Editing a minibinder against a Synechococcus TNase-like protein

The target is a TNase-like domain-containing protein from an unclassified Synechococcus.

Target sequence: MLIAALASVLIASCYDGDTCTTSAGEKIRLACINTPEMRGKRADPVPAKAARDYLWSLVVGRQVSLRRITRDRYSRTVGELFLNGSNVQQQMVASGHAAIYWKYAHQCPWTR

Starting binder sequence: DVSLEEFLRFLKRNYEMAKEILEDDPDNEKYKEMLRMLKVLIERIEKGDKEIYERWKKVAGTMPPGEFYKFLKREVER

Structure prediction before any mutation:
């Protein structure tokens, strides 16, 4: 029986509302959500900074559980983060900082 | 398990990202204070203070949201 293991990682920083880096240097892209962009043609920096700061307050400096789903073409781990059993992606949506990214929502059971 | 060396790397990554944030958000007092606190604590660890890591390790898995900033502040004030 193959069981997907949750890993414990230490989150060192988040540079936007859906991407963080661990103490080991692993970049985590939060699965199934999208947040406003900080930079680029579609940037919306005020809500983007708010989303980043909210995520930072949730996870930085803490050991969190990570469910790794896949890796993207930029060598980021696409995964879900959990705090004491609570889904961080779900909290980001509930707070109003993120929206479910329906194209990839199938990766996340809580979106169903 | 997070080692002391990994904890130190975490603090340094946290510091570097806070610097980057301040380049784009220079009036953010919370990140300014975070930089100051991190610099103090990193220096203490590099001089051999292991107590900061031991105290963090005891609470790292149970710390509520927002408590890491308060942890840094308490440690600086020791």
């Amino acid at each position: 029986m193959l069981i997907a293991a949750l890993a414990s990682v230490l989150i060192a920083s988040c540079y936007d509302g859906d991407t963080c880096t661990t103490s080991a240097g692993e970049k985590i892209r939060l699965a199934c959500i999208n947040t406003p962009e900080m930079r680029g043609k579609r940037a919306d920096p005020v809500p983007a900074k708010a989303a980043r700061d909210y995520l930072w307050s949730l996870v930085v400096g803490r050991q969190v559980s990570l469910r790794r789903i896949t890796r993207d073409r930029y060598s980021r781990t696409v995964g879900e983060l959990f705090l004491n059993g609570s889904n961080v992606q779900q909290q980001m949506v509930a707070s109003g900082h993120a929206a479910i990214y329906w194209k990839y929502a199938h990766q996340c059971p809580w979106t169903r | 398990d997070v080692s002391l060396e990994e904890f130190l790397r975490f603090l340094k990554r946290n510091y570097e990202m806070a610097k980057e944030i301040l380049e784009d958000d220079p009036d953010n007092e919370k990140y300014k204070e975070m930089l100051r606190m991190l610099k103090v604590l990193i220096e203490r660890i590099e001089k051999g203070d292991k107590e900061i890591y031991e105290r963090w390790k005891k609470v790292a898995g149970t710390m509520p949201p927002g408590e890491f900033y308060k942890f840094l502040k308490r440690e600086v004030e020791r």

All structures and binding effects described here are computed predictions, and none has been measured.

What happens when the starting binder takes two loop edits, Val2 to Gln and Gly66 to His?

Predicted binding is much weaker, so the starting design remains the reference. Val2 had rested against target Leu10 and Gln63, while Gly66 formed a backbone hydrogen bond with target Ser57. The new design cannot be placed reliably on the target, and either edit could be responsible.

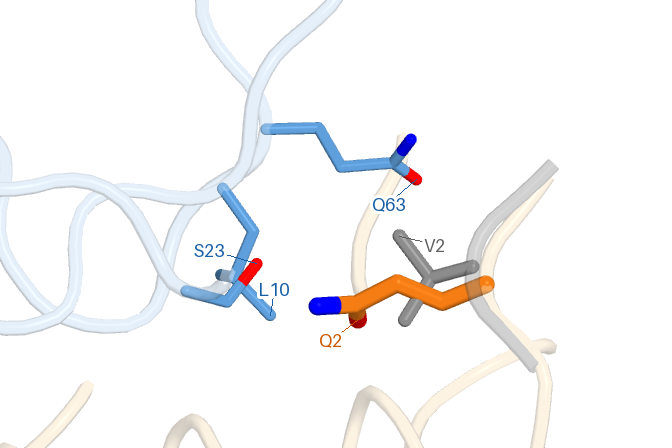
Val2 to Gln is overlaid on the earlier pose near target Leu10, Ser23 and Gln63, with the old side chain gray, the new one orange and target residues blue. These views use one predicted model apiece and draw its polar contacts as dashes; the discussion ignores those that don't recur across predictions.

How does the binder fare with Trp56 to Leu in its third helix?

It underperforms the reference by a wide margin in silico. The tryptophan had touched target Leu10 and hydrogen-bonded to the backbone of target Gly61. Leucine is smaller and has no side-chain donor, which may explain why no dependable bound arrangement emerges.

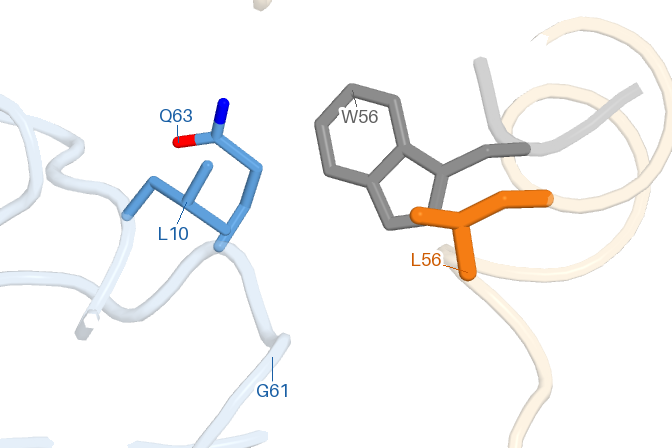
Binder Trp56 to Leu is shown with target Leu10, Gly61 and Gln63.

What does Phe10 to Ala do in the binder's first helix?

Predicted binding is stronger, and this design becomes the reference. Phenylalanine had contacted target Leu10, Ile11, Ala12 and Gly61, whereas alanine sits against Leu10, Ala12 and Ser23. Binder Asn14 gains contact with target Trp56, though binder Glu6 lets go of Ser23. A small side chain may let the helix settle more comfortably here.

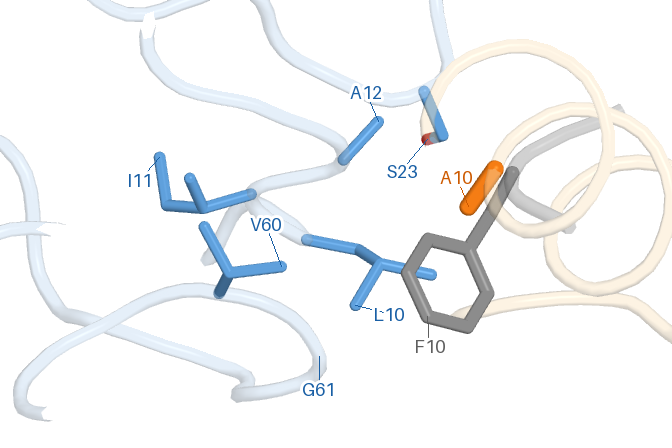
Phe10 to Ala appears among target Leu10, Ile11, Ala12, Ser23, Val60 and Gly61.

What follows from Ile21 to Met in the first helix and Asp25 to Gln in the next loop?

The pair greatly underperforms in silico and is dropped. Ile21 had leaned on target Arg52 and Trp56, and Asp25 on target Lys49. Losing a branched hydrophobic shape or a negative charge might matter, but the new complex is too uncertain to tell.

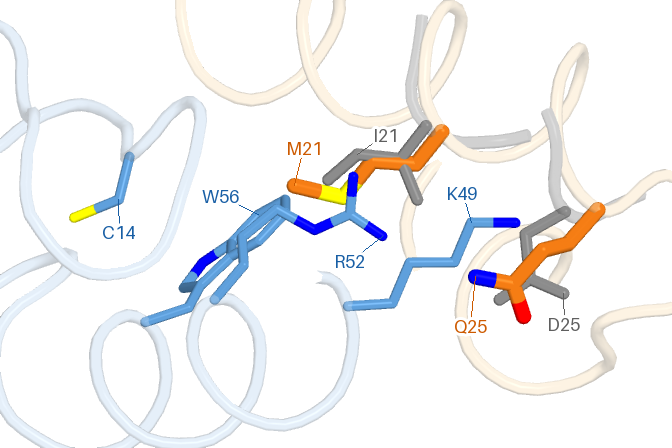
Ile21 to Met and Asp25 to Gln are drawn with target Lys49, Arg52 and Trp56.

How does the binder respond to Ala60 to Ser in a loop and Tyr69 to Glu in its fourth helix?

Predicted binding is much stronger, and both edits enter the reference. Ala60 had bonded to target Gln63 backbone to backbone; serine, which adds a hydroxyl, also hydrogen-bonds to that residue. Glu69 grazes target Trp56, where tyrosine had no lasting contact. Binder Asp24 gains a salt bridge to target Arg39, and binder Lys30 replaces Met34 against target Trp56. Neither edit can be credited alone.

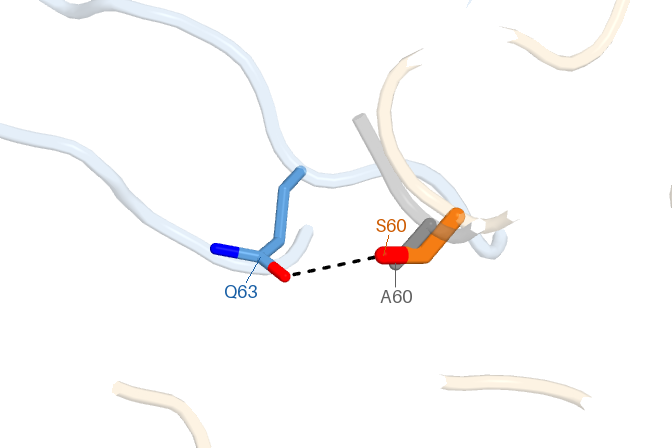
Ala60 to Ser is shown beside target Gln63.

What is the effect of Phe7 to Ile in the first helix?

Predicted binding is weaker, so Phe7 stays. Both side chains only brush target Leu10, which does little to explain the result. The effect may be indirect: binder Val2, Lys30 and Tyr31 lose contact with target Leu10, Trp56 and Arg52, respectively, although binder Arg13 gains a bond to the backbone of target Thr22.

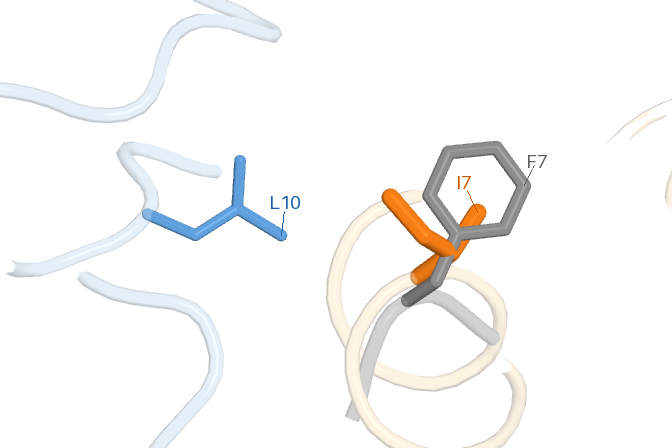
Phe7 to Ile appears next to target Leu10.

How do Met17 to Lys in the binder's first helix and Gly61 to Glu in its loop perform together?

They outperform the reference in silico and are carried forward. Lys17 keeps methionine's contacts with target Ser13 and Trp56 but not Tyr15. Glycine had only skimmed target Asn84, while Glu61 lies against target Gln63 and hydrogen-bonds to it. Binder Ser60 gains a backbone bond to Gln63, and binder Met34 returns to target Trp56. These gains may outweigh the bonds lost from binder Asn14 and Asp25 to target Ala12 and Lys49, but each edit's share is unknown.

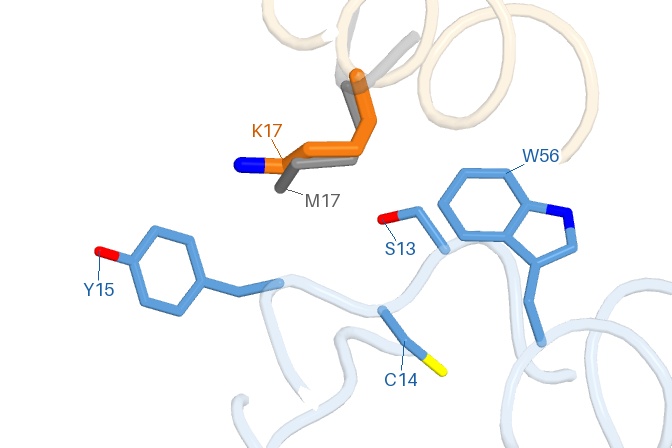
Met17 to Lys is drawn with target Ser13, Cys14, Tyr15 and Trp56.

What comes of Ala10 to Thr in the first helix?

This design underperforms in silico, leaving alanine in place. Threonine retains target Leu10 and Ala12 but loses Ser23, which bonds to binder Glu6 and Arg9. Binder Glu61 also loses its hydrogen bond to target Gln63. The larger, branched side chain may change how the helix sits.

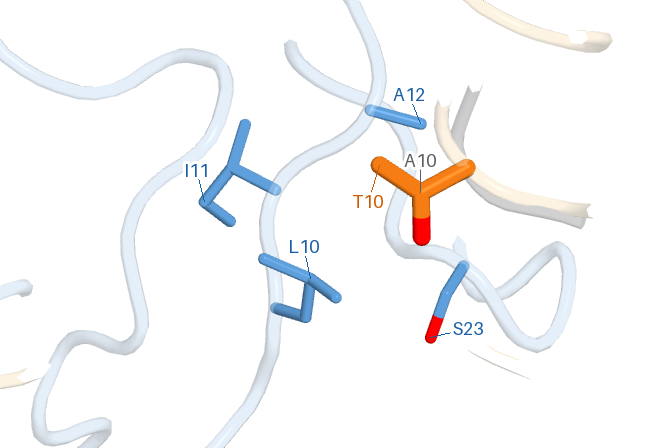
Ala10 to Thr is shown among target Leu10, Ile11, Ala12 and Ser23.

What if Lys17 to Phe in the first helix accompanies Ser60 to Ala in the loop?

Predicted binding is far weaker, and neither edit is kept. Phenylalanine adds target Tyr15 to lysine's partners, Ser13 and Trp56, and alanine preserves the backbone bond to target Gln63. The contacts do not explain the decline.

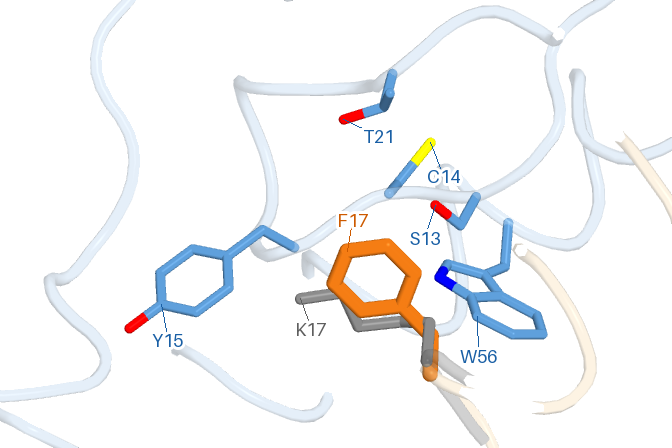
Lys17 to Phe appears with target Ser13, Tyr15, Thr21 and Trp56.

How does Tyr31 to Lys in the second helix compare with the reference?

It underperforms in silico and is set aside. Tyrosine had lain against target Asp53 and Trp56 and hydrogen-bonded to Asp53. Lysine keeps only Trp56, forming no salt bridge despite its charge, and binder Met34 loses that tryptophan. A rigid ring tipped with a hydroxyl seems better suited to reaching both partners.

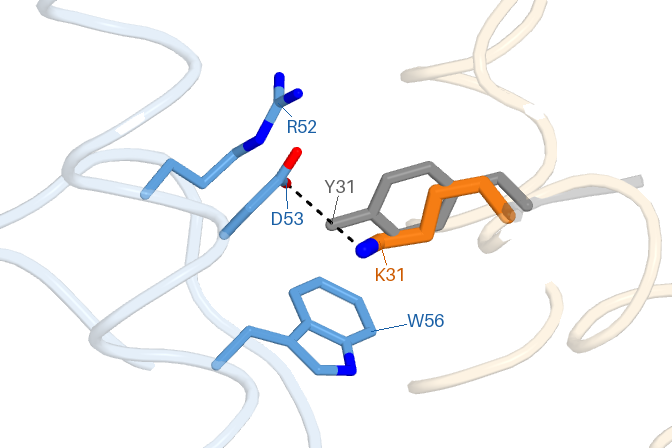
Tyr31 to Lys is drawn beside target Arg52, Asp53 and Trp56.

What results from Asn14 to Glu in the first helix with Thr62 to Ala in the loop?

Much weaker predicted binding leaves the reference unchanged. Glu14 presses on target Trp56 and Val60, which asparagine only grazed, and Ala62 gives up a faint contact with target Asn84. Binder Ala10, Met34 and Ser60 lose interactions with target Ala12, Trp56 and Gln63, respectively. The longer, charged side chain may unsettle its neighbors, though the loop edit could also contribute.

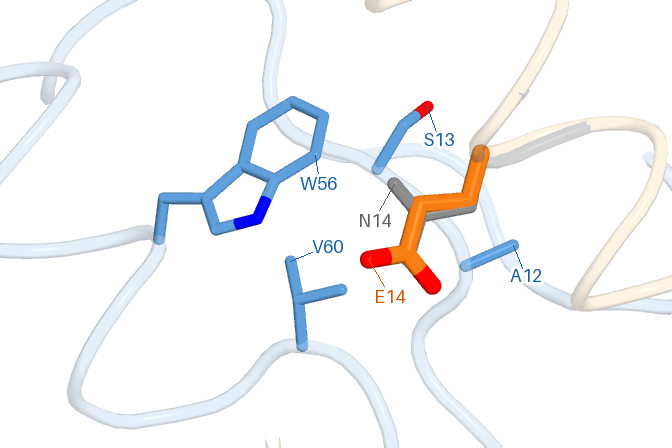
Asn14 to Glu is shown with target Ala12, Ser13, Trp56 and Val60.

How does the binder do with Trp56 to His in its third helix and Met63 to Asp in the following loop?

Predicted binding is weaker, and both edits are discarded. Histidine keeps the bond to the backbone of target Gly61 but loses target Leu10. Asp63 trades methionine's packing against target Arg62 for backbone hydrogen bonds with Arg62 and Asn84, and binder Ser60 switches from target Gln63 to Arg62. The added polar contacts apparently fail to repay the lost packing.

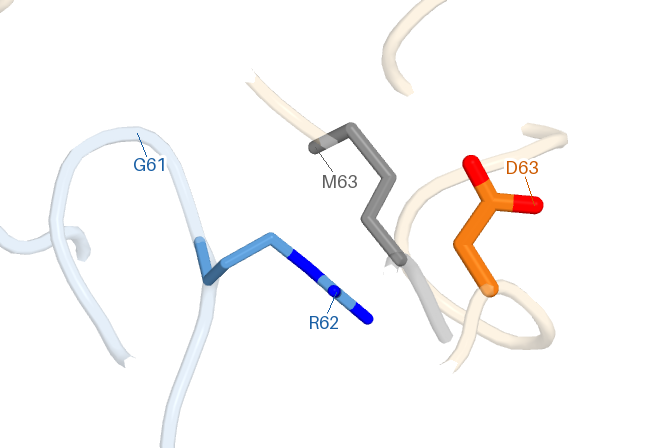
Met63 to Asp appears near target Gly61 and Arg62.

What do Ile21 to Ser and Phe68 to Gly do in the first and fourth helices?

The design heavily underperforms in silico and is not retained. Ile21 had covered target Arg52 and Trp56, and Phe68 target Val60 and Gly61. Both edits remove hydrophobic bulk, and glycine can destabilize a helix, but there is no trustworthy model of the complex to confirm either explanation.

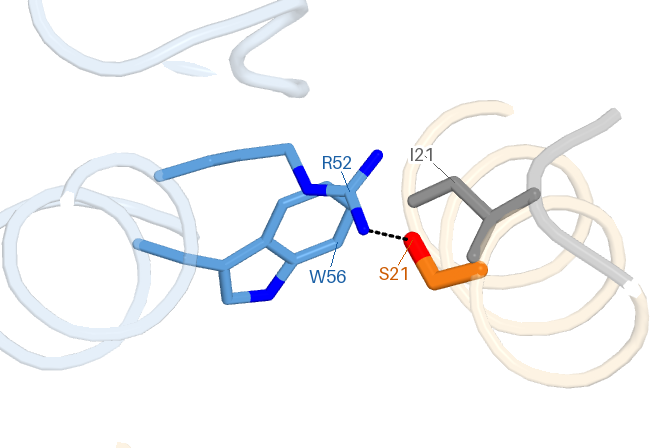
Ile21 to Ser is drawn with target Arg52 and Trp56.

What happens with Ala10 to Phe in the first helix and Pro64 to Ser in the loop?

Predicted binding is far weaker, so the reference stands. Phenylalanine regains target Ile11 and Gly61 at the expense of Ser23. Ser64 only brushes target Arg62, where proline had a backbone hydrogen bond, and binder Phe68 loses target Val60. Binder Asn14 and Ser60 do gain hydrogen bonds. The result fits a preference for a small residue at position 10, although a looser loop may also cost.

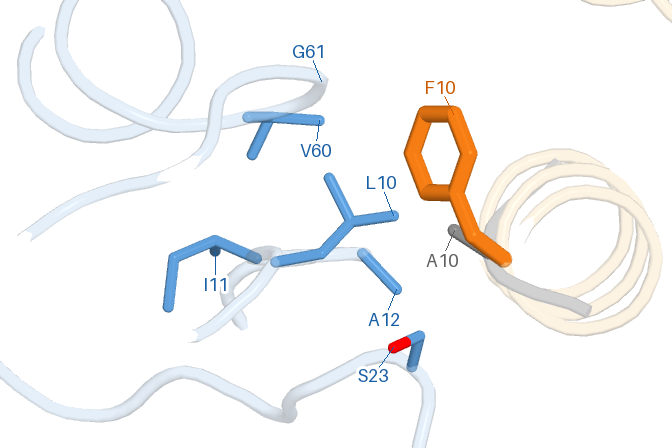
Ala10 to Phe is shown among target Leu10, Ile11, Ala12, Ser23 and Gly61.

How do Ala10 to Ile in the first helix and Ser60 to His in the loop fare?

They underperform badly in silico and are left behind. Ala10 had nestled against target Leu10, Ala12 and Ser23, and Ser60 had bonded to the backbone of target Gln63. Both replacements are bulkier, so crowding is plausible, but the binder's new placement is unresolved.

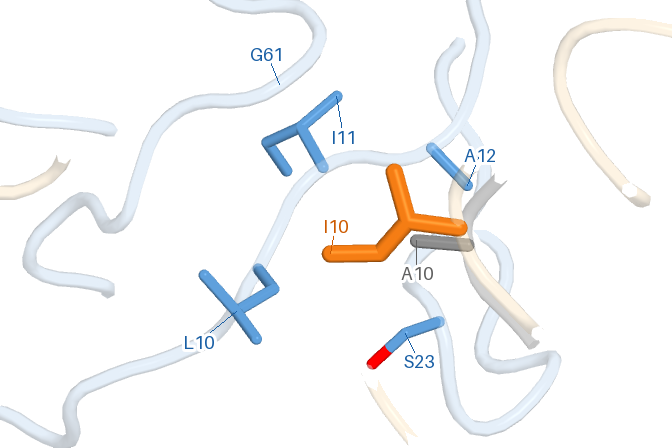
Ala10 to Ile appears with target Leu10, Ile11, Ala12, Ser23 and Gly61.

What is the effect of the binder loop edits Glu61 to Gly and Thr62 to Val?

Predicted binding is weaker, and the reference is retained. Glycine loses glutamate's hydrogen bond and close contact with target Gln63, while valine, like threonine, merely skims target Asn84. Binder Ser60 loses its backbone bond to Gln63, and binder Phe68 leaves target Val60. Glu61 may help anchor the loop, though this pair does not isolate it.

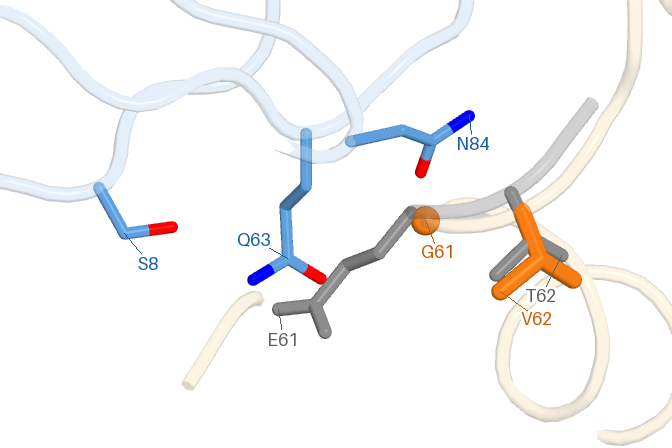
Glu61 to Gly and Thr62 to Val are drawn with target Ser8, Gln63 and Asn84.

What follows from Arg9 to His and Asp24 to Lys, both in the first helix?

This design greatly underperforms in silico and is dropped. Position 9 has only slight contact with target Ser23 either way. Asp24, however, had formed salt bridges with target Arg39 and Lys49, and lysine instead puts a positive charge near Arg39. That reversal is the likelier cause, although it is not tested alone.

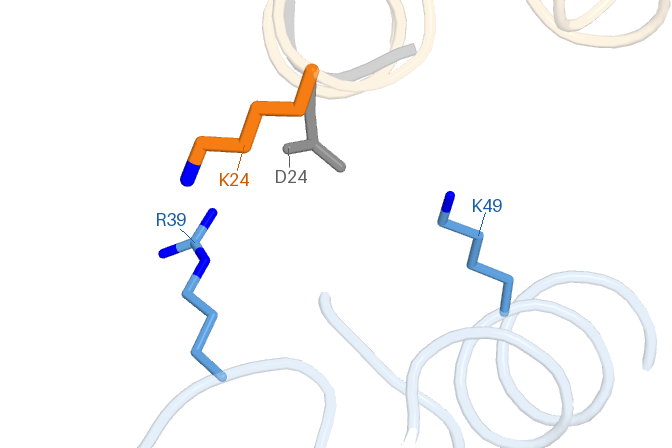
Asp24 to Lys is shown beside target Arg39 and Lys49.

How does Gly66 to Ser in the binder's loop turn out?

Predicted binding is much weaker, so glycine stays. The backbone bond to target Ser57 survives, but the binder shifts, and its Asp24, Ser60 and Phe68 lose interactions with target Lys49, Gln63 and Val60, respectively. Glycine may permit a turn or close approach that a side chain hinders.

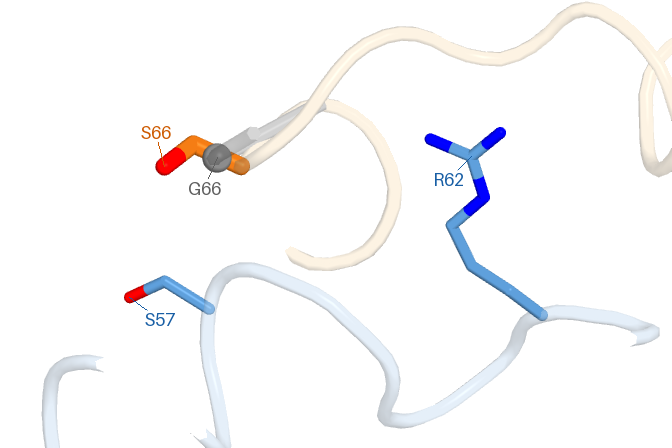
Gly66 to Ser appears with target Ser57 and Arg62.

The best design overall carries Phe10 to Ala, Met17 to Lys, Ala60 to Ser, Gly61 to Glu and Tyr69 to Glu. Its predicted binding is much stronger than the starting design's, and its interface is modelled with confidence.

Final binder sequence: DVSLEEFLRALKRNYEKAKEILEDDPDNEKYKEMLRMLKVLIERIEKGDKEIYERWKKVSETMPPGEFEKFLKREVER

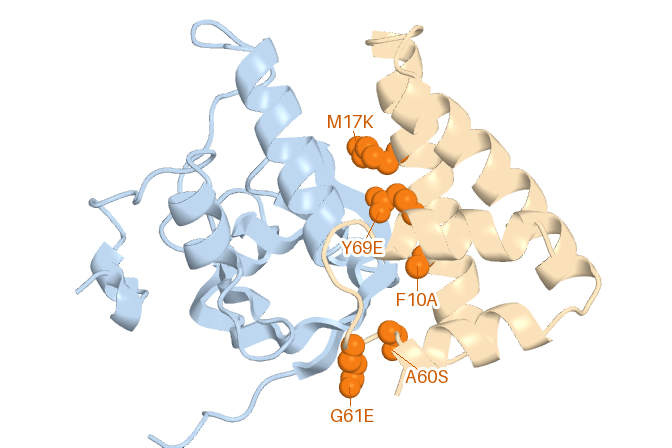
The whole final complex shows the target in pale blue, the binder in pale orange and the changed side chains as orange spheres.

On the binder's helices, the predictions favor a small alanine at position 10 against target Leu10, Ala12 and Ser23. They also favor aromatic residues that both pack and hydrogen-bond: Tyr31 at target Asp53 and Trp56, and the binder's own Trp56 at target Leu10 and Gly61. Paired edits suggest, less directly, keeping acidic Asp24 facing target Arg39 and Lys49, the long side chain of Lys17 and hydrophobic Ile21 around target Trp56, and Phe68 against target Val60 and Gly61.

In the binder's loop before the fourth helix, the predictions favor Gly66 beside target Ser57 and, on paired evidence, polar Ser60 and Glu61 at target Gln63, with Met63 and Pro64 along target Arg62. They disfavor bulk at binder position 10, positive charge at 24, serine at 66 and stripping away the larger hydrophobic contacts at 21, 56 and 68.